The target is a bacterial cupin type-2 domain-containing protein.

Target sequence: MPHVFTAAHAARLPSMSGRISVDIFRHGSLDVRWYAPFGMDNQTPHDRDEVYVVASGEGHFRCEGELTPCRAGDLIFAPAGSEHRFEDFSADFGAWMILCGPKGGEAP

Starting nanobody, numbered sequentially along the chain: QVQLVETGGGLVQPGGSLRLSCTASGFSFSSFLMTWYRQAPGKQRELVAVINVSGGSTNYTDSVRGRFTISRDNTKNMVYLQMNSLKPEDTAVYYCNVFDNDSWGQGTQVTVSS

Nothing here is measured: every structure and every outcome is a computed prediction.

## Candidate 1: G26T and S31D

Status of G26T with S31D: predicted affinity improves over the starting design. The starting nanobody has no reliable placement on the target, but with these two CDR1 substitutions it gains one. D31 rests against the target's R26, a strand residue, and their backbones share a hydrogen bond. The binder's T26 makes no lasting contact. That makes D31 the more obvious contributor, although the two substitutions arrive together and cannot be separated. Both are carried forward.

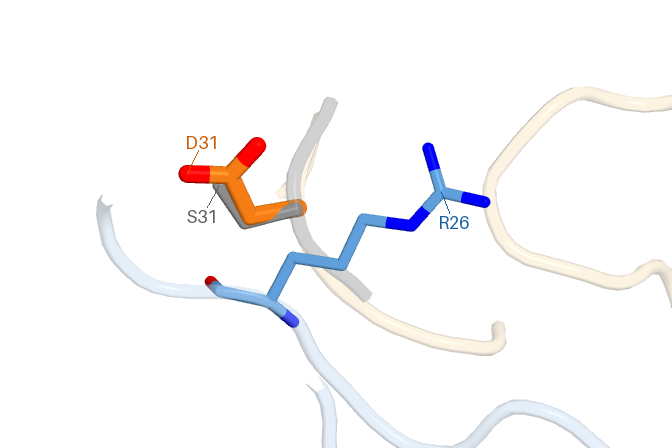
S31D beside target R26, with the old side chain in gray, the new one in orange and the target in blue. Here and below, any dashes link polar atoms that lie close in one sampled model; the discussion ignores those that don't recur across predictions.

## Candidate 2: D31V

Here the binder carries D31V, and it is predicted to bind less well than the best design so far. Aspartate packs and hydrogen-bonds with target R26, whereas the valine version cannot be placed with confidence. Valine is nonpolar and branches close to the backbone, which may suit this polar, closely paired spot poorly. D31 stays.

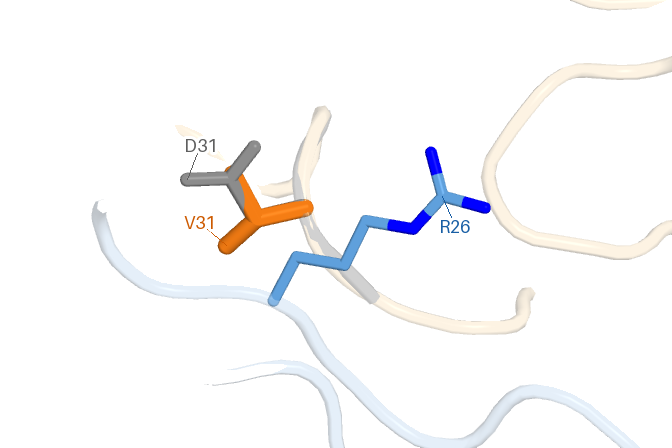
D31V next to target R26.

## Candidate 3: V53A

Relative to the best design so far, V53A makes the nanobody a much better predicted binder. In CDR2, valine leans on target D23 and R26, while alanine touches only R26. New contacts appear elsewhere: binder D31 hydrogen-bonds to target H27, binder T58 pairs its backbone with that of target S17, and binder N59 packs against the same serine. The smaller side chain probably lets the neighboring loops settle closer. V53A is carried forward.

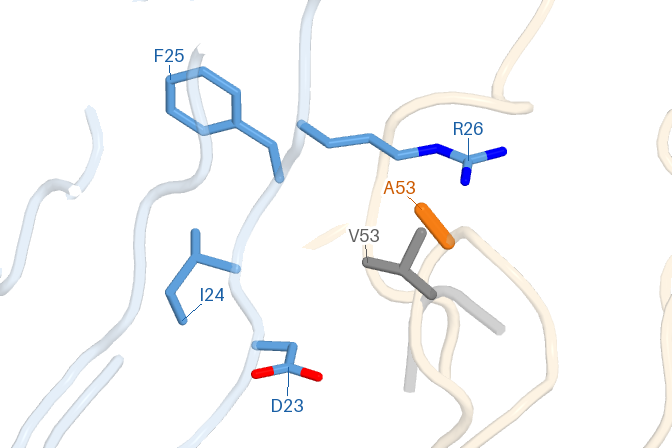
V53A along target D23, I24, F25 and R26.

## Candidate 4: F99I

With F99I, predicted affinity falls below that of the best design so far. F99, in CDR3, nestles among target F5, H9, A10, L13 and I24, a largely hydrophobic patch. Isoleucine reaches only H9. The binder picks up contacts from V2, Y37 and S57 to target P2, H9 and S17, respectively, but its D31 loses target H27 and its N52 loses target D23. The broad aromatic ring seems to fill this patch better, so F99 stays.

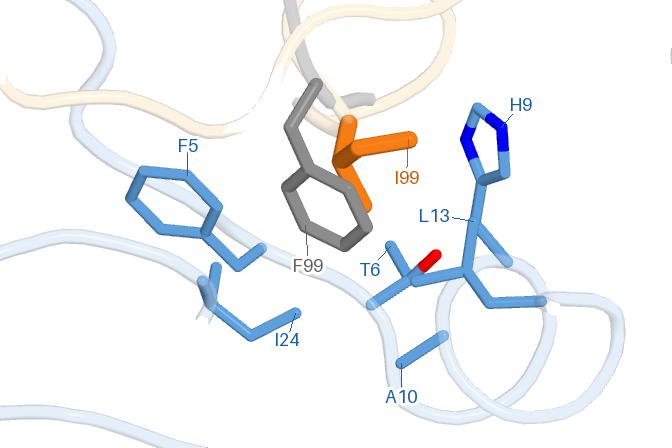
F99I among target F5, H9, A10, L13 and I24.

## Candidate 5: D31H

This version carries D31H and falls far short of the best design so far in predicted binding. Histidine keeps the backbone pairing with target R26 and adds a hydrogen bond to that residue's backbone. However, it gives up the packing against R26 and the hydrogen bond to target H27, and binder A53 also loses touch with R26. A bulkier, mostly neutral ring plausibly fits beside the positive arginine less well than a short acid does. D31 is kept.

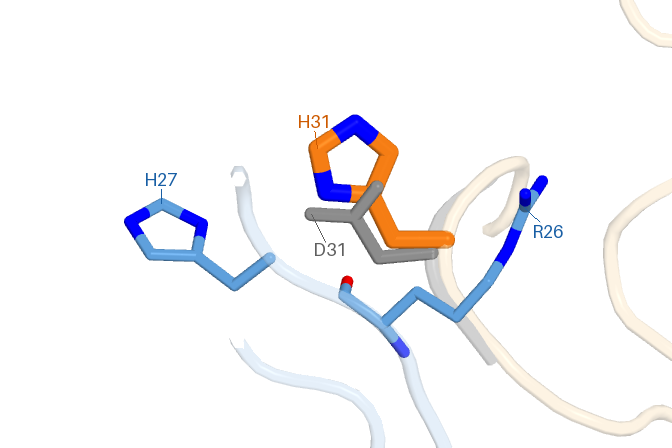
D31H with target R26 and H27.

## Candidate 6: L33F

Compared with the best design so far, L33F makes a far poorer binder in the prediction. L33, in CDR1, lies across the target strand at V22, D23 and I24, and its backbone hydrogen-bonds to that of I24. With phenylalanine, no dependable binding arrangement emerges. Backbone pairing needs close approach, and a rigid ring may hold the chains too far apart. L33 stays.

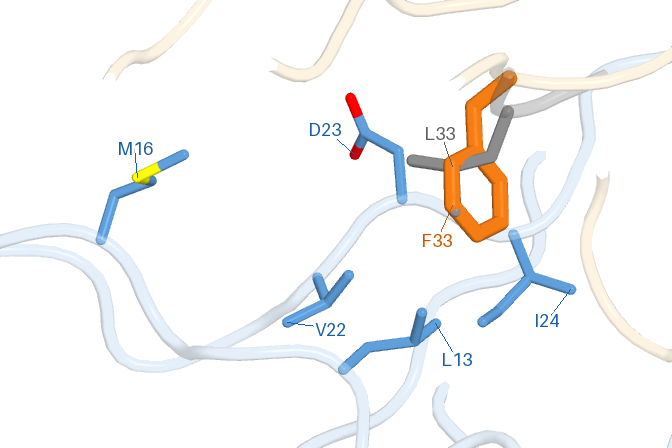
L33F near target L13, M16, V22, D23 and I24.

## Candidate 7: A53V and D100H

Status of A53V with D100H: computed affinity drops sharply from the best design so far. Valine again touches target D23 as well as R26, and the contacts with target H27 and S17 that came with alanine disappear. In CDR3, D100 gives up hydrogen bonds to target T6 and H9, and the histidine instead meets target P2 and the backbone of V4. Undoing V53A could explain much of the loss, so the histidine's own effect is unclear. Neither substitution is kept.

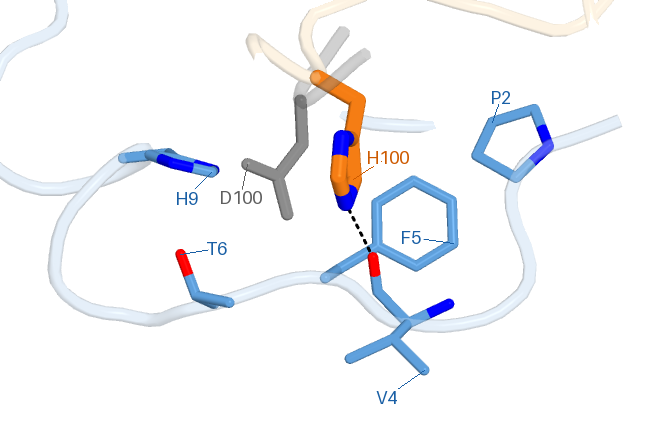
D100H among target P2, V4, F5, T6 and H9.

## Candidate 8: N101D

Here the binder carries N101D, and it roughly matches the best design so far in predicted binding. Asparagine at this CDR3 position has no steady partner. Aspartate packs against target H9 and forms a salt bridge with R12 on the target's helix. The charges are complementary, yet the new contacts bring no clear gain, perhaps because an exposed ion pair competes with water. N101 stays.

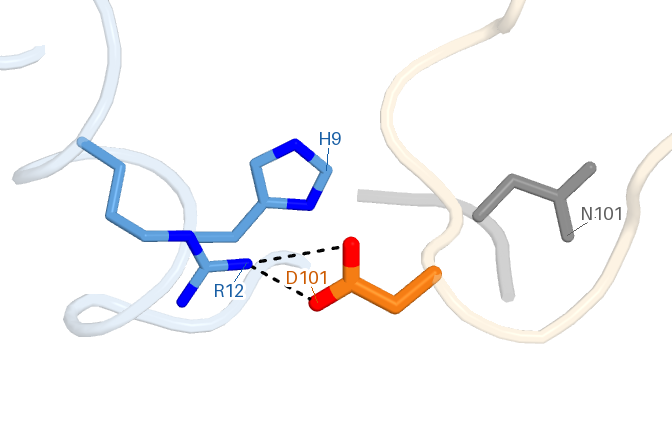
N101D by target H9 and R12, with the old binder laid onto the new pose.

## Candidate 9: S57I

Relative to the best design so far, S57I makes a weaker predicted binder. Serine in CDR2 touches target M16, and isoleucine reaches both M16 and R19 in the same target loop. Meanwhile, binder T58 loses its backbone hydrogen bond with target S17, and binder N59 loses its packing there. The larger side chain appears to gain its contact at its neighbors' expense. S57 is kept.

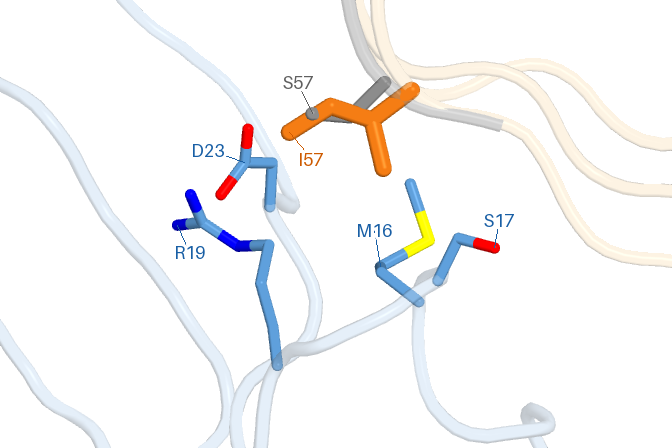
S57I near target M16, S17, R19 and D23.

## Candidate 10: L33M and S57V

With L33M and S57V together, modelled affinity is lower than in the best design so far. Methionine preserves the backbone bond to target I24 and reaches target L13 and M16, but lets go of V22. Valine touches target M16, as serine does. Binder N59 also gains target M16, while binder D100 stops packing against target H9. These mixed changes do not reveal which substitution is responsible, and both are dropped.

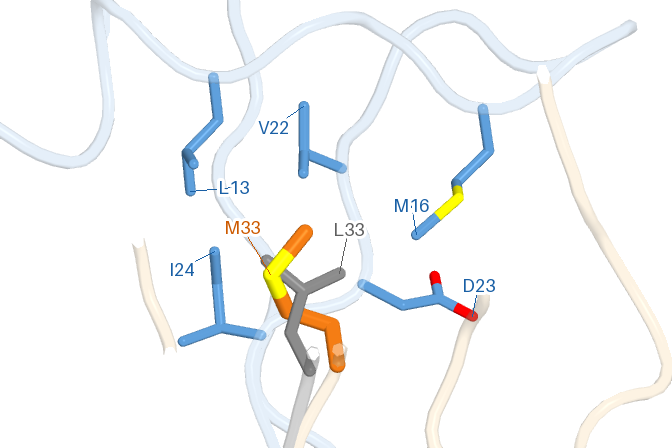
L33M beside target L13, M16, V22, D23 and I24.

## Candidate 11: D31Y and F99L

This version carries D31Y and F99L, and is predicted to bind far less well than the best design so far. Beforehand, D31 engages target R26 and H27, and F99 fills the patch around target F5, L13 and I24. Afterward, the complex has no trustworthy geometry. Tyrosine may crowd the first site and leucine may underfill the second, but their effects cannot be told apart. Neither is kept.

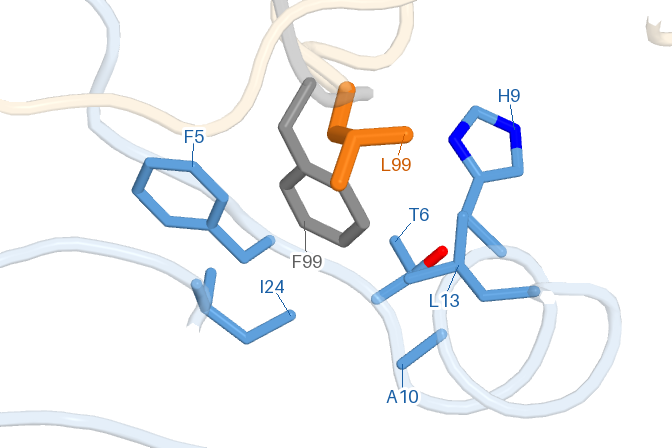
F99L among target F5, H9, A10, L13 and I24.

## Candidate 12: F32E

Against the best design so far, F32E makes a much poorer predicted binder. F32, in CDR1, sits among target M1, F5 and F25, and the glutamate version finds no convincing placement. The likely reason is that it removes aromatic packing and brings a charge into greasy surroundings, where little can replace the water it sheds. F32 stays.

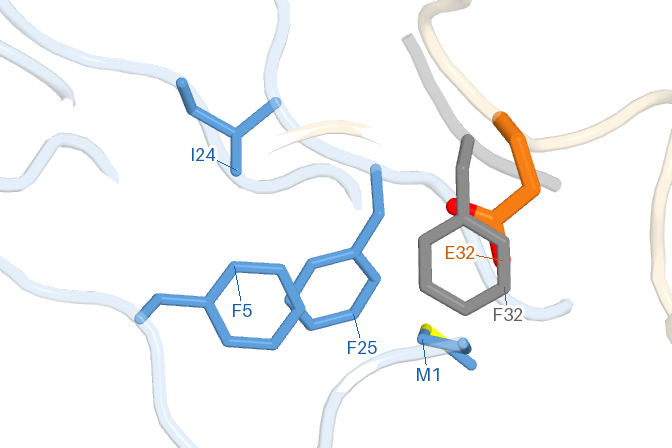
F32E facing target M1, F5, I24 and F25.

## Candidate 13: F27M

Status of F27M: predicted affinity stays about level with the best design so far. Phenylalanine and methionine at this CDR1 position both rest against target M1. A flexible nonpolar chain apparently serves as well as a ring for this modest contact. With no clear gain, F27 remains.

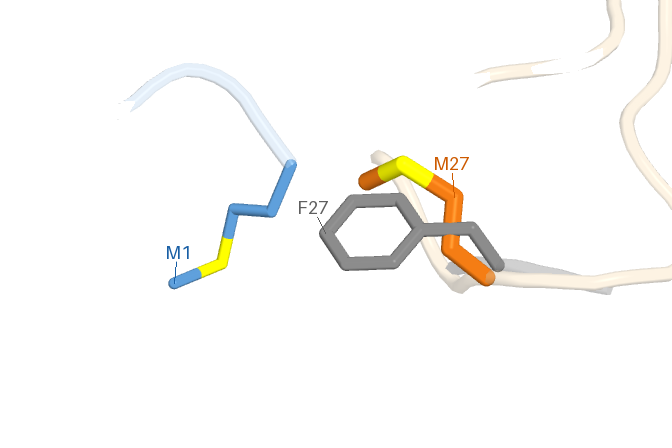
F27M next to target M1.

## Candidate 14: V50L

Here the binder carries V50L, and it outperforms the best design so far in predicted binding. Both side chains, at the start of CDR2, pack against P14 and M16 in a target loop. Elsewhere, binder D100 stops packing against target H9. The contacts alone do not explain the gain, though leucine's longer reach may fill the nonpolar space more snugly. V50L is carried forward.

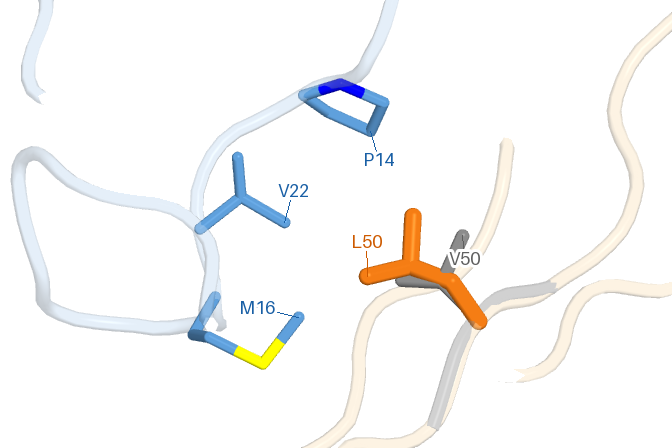
V50L beside target P14, M16 and V22.

## Candidate 15: F27T and D31G

Relative to the best design so far, F27T with D31G gives a roughly equivalent predicted binder. Threonine still touches target M1, and binder F29 and V98 now join it. Glycine keeps the backbone hydrogen bond with target R26, while losing the packing there and the bond to target H27. Aspartate's side chain therefore seems dispensable in this pairing, although the new contacts may mask a cost. Neither substitution is adopted.

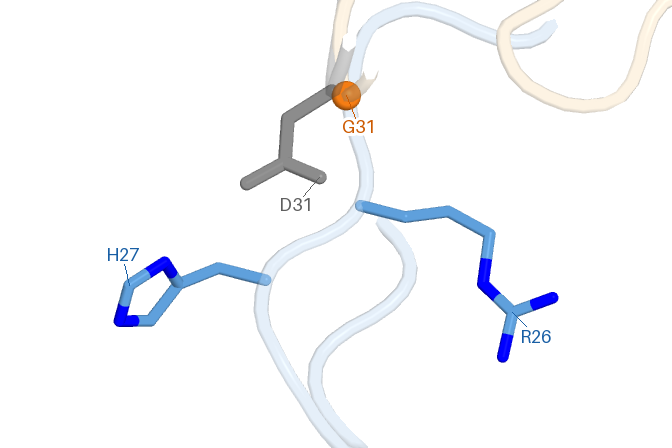
D31G with target R26 and H27.

## Candidate 16: F32W

With F32W, expected affinity falls far below that of the best design so far. Tryptophan touches the same target residues that phenylalanine now does: M1, P2, F5 and F25. Around it, binder V2 loses target M1, and binder D100 trades a salt bridge with target R12 for contacts with target F5, T6 and H9. The larger ring may be forcing its surroundings into a less favorable fit. F32 is kept.

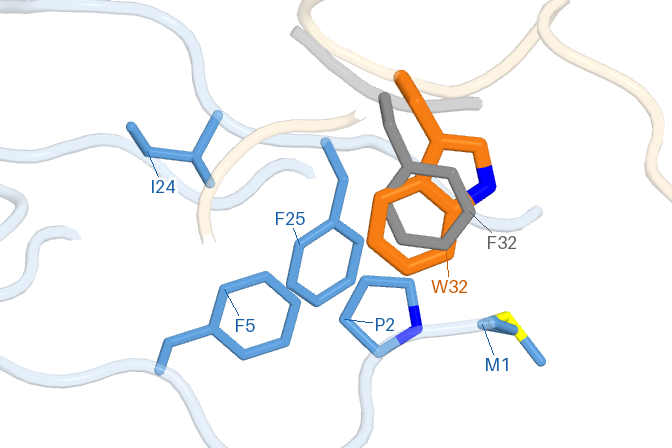
F32W among target M1, P2, F5, I24 and F25.

## Candidate 17: D102A

This version carries D102A and trails the best design so far in predicted binding. D102, in CDR3, only grazes target H9, and alanine has no persistent contact. The salt bridge between binder D100 and target R12 also disappears. This suggests an indirect role, with D102 helping to hold the loop in a shape that presents D100 to the target. D102 stays.

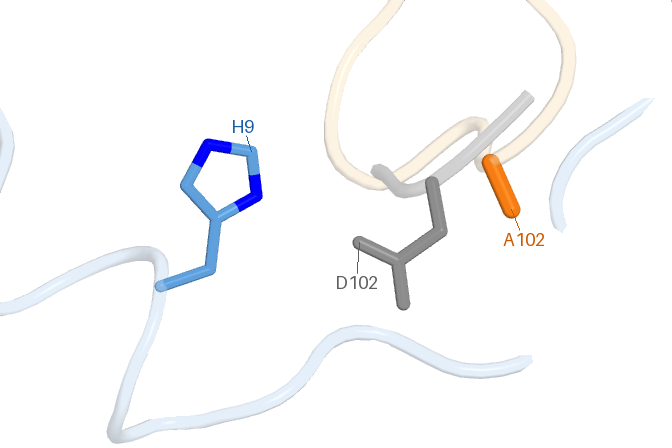
D102A near target H9.

## Candidate 18: F99S

Compared with the best design so far, F99S makes a far weaker predicted binder. Phenylalanine spans target F5, H9, A10, L13 and I24, whereas the serine version cannot be positioned reliably. A small polar side chain presumably leaves this patch unfilled, consistent with the milder loss for nonpolar isoleucine. F99 stays.

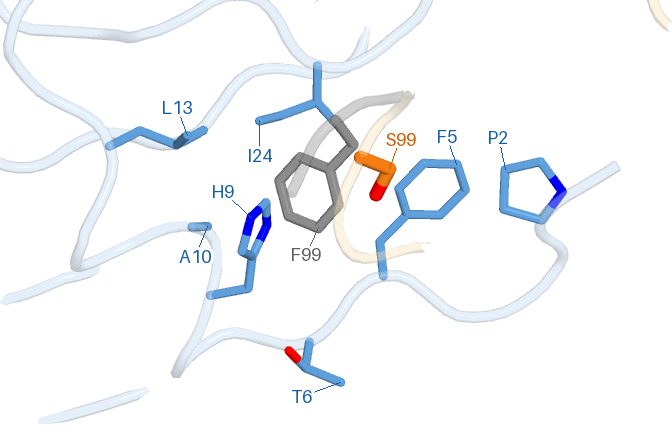
F99S among target F5, H9, A10, L13 and I24.

## The resulting design

The best design overall is candidate 14, which carries G26T, S31D, V50L and V53A. It is predicted to bind far better than the starting nanobody, with a confidently modelled interface.

Final sequence: QVQLVETGGGLVQPGGSLRLSCTASTFSFSDFLMTWYRQAPGKQRELVALINASGGSTNYTDSVRGRFTISRDNTKNMVYLQMNSLKPEDTAVYYCNVFDNDSWGQGTQVTVSS

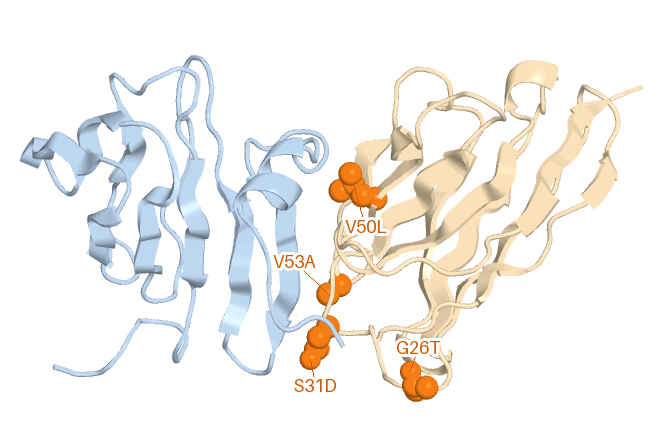
The whole final complex, with the target in pale blue, the binder in pale orange and the side chains that differ from the start as orange spheres.

## What this target wants from a binder

The predictions favor hydrophobic side chains of closely matched size. The binder's F32 covers target M1, P2, F5 and F25, and its F99 fills the patch between the target's helix and I24. Leucine suits binder position 33, along the target strand, and position 50, against target P14 and M16.

They also favor backbone pairing, from binder D31, L33 and T58 to target R26, I24 and S17, respectively. Compact residues nearby appear to support it: aspartate at binder position 31 (or glycine alongside F27T), alanine at 53 and serine at 57. At the helix, binder D100 pairs with target R12, apparently helped by binder D102, while a further acid at 101 adds no clear benefit.

The changes to avoid on the binder are glutamate or a larger ring at 32, a ring at 33, loss of the ring at 99, alanine at 102, and bulkier or branched side chains at 31, 53 and 57. Extra contacts alone do not ensure better predicted binding, especially when they disturb the backbone hydrogen bonds next door.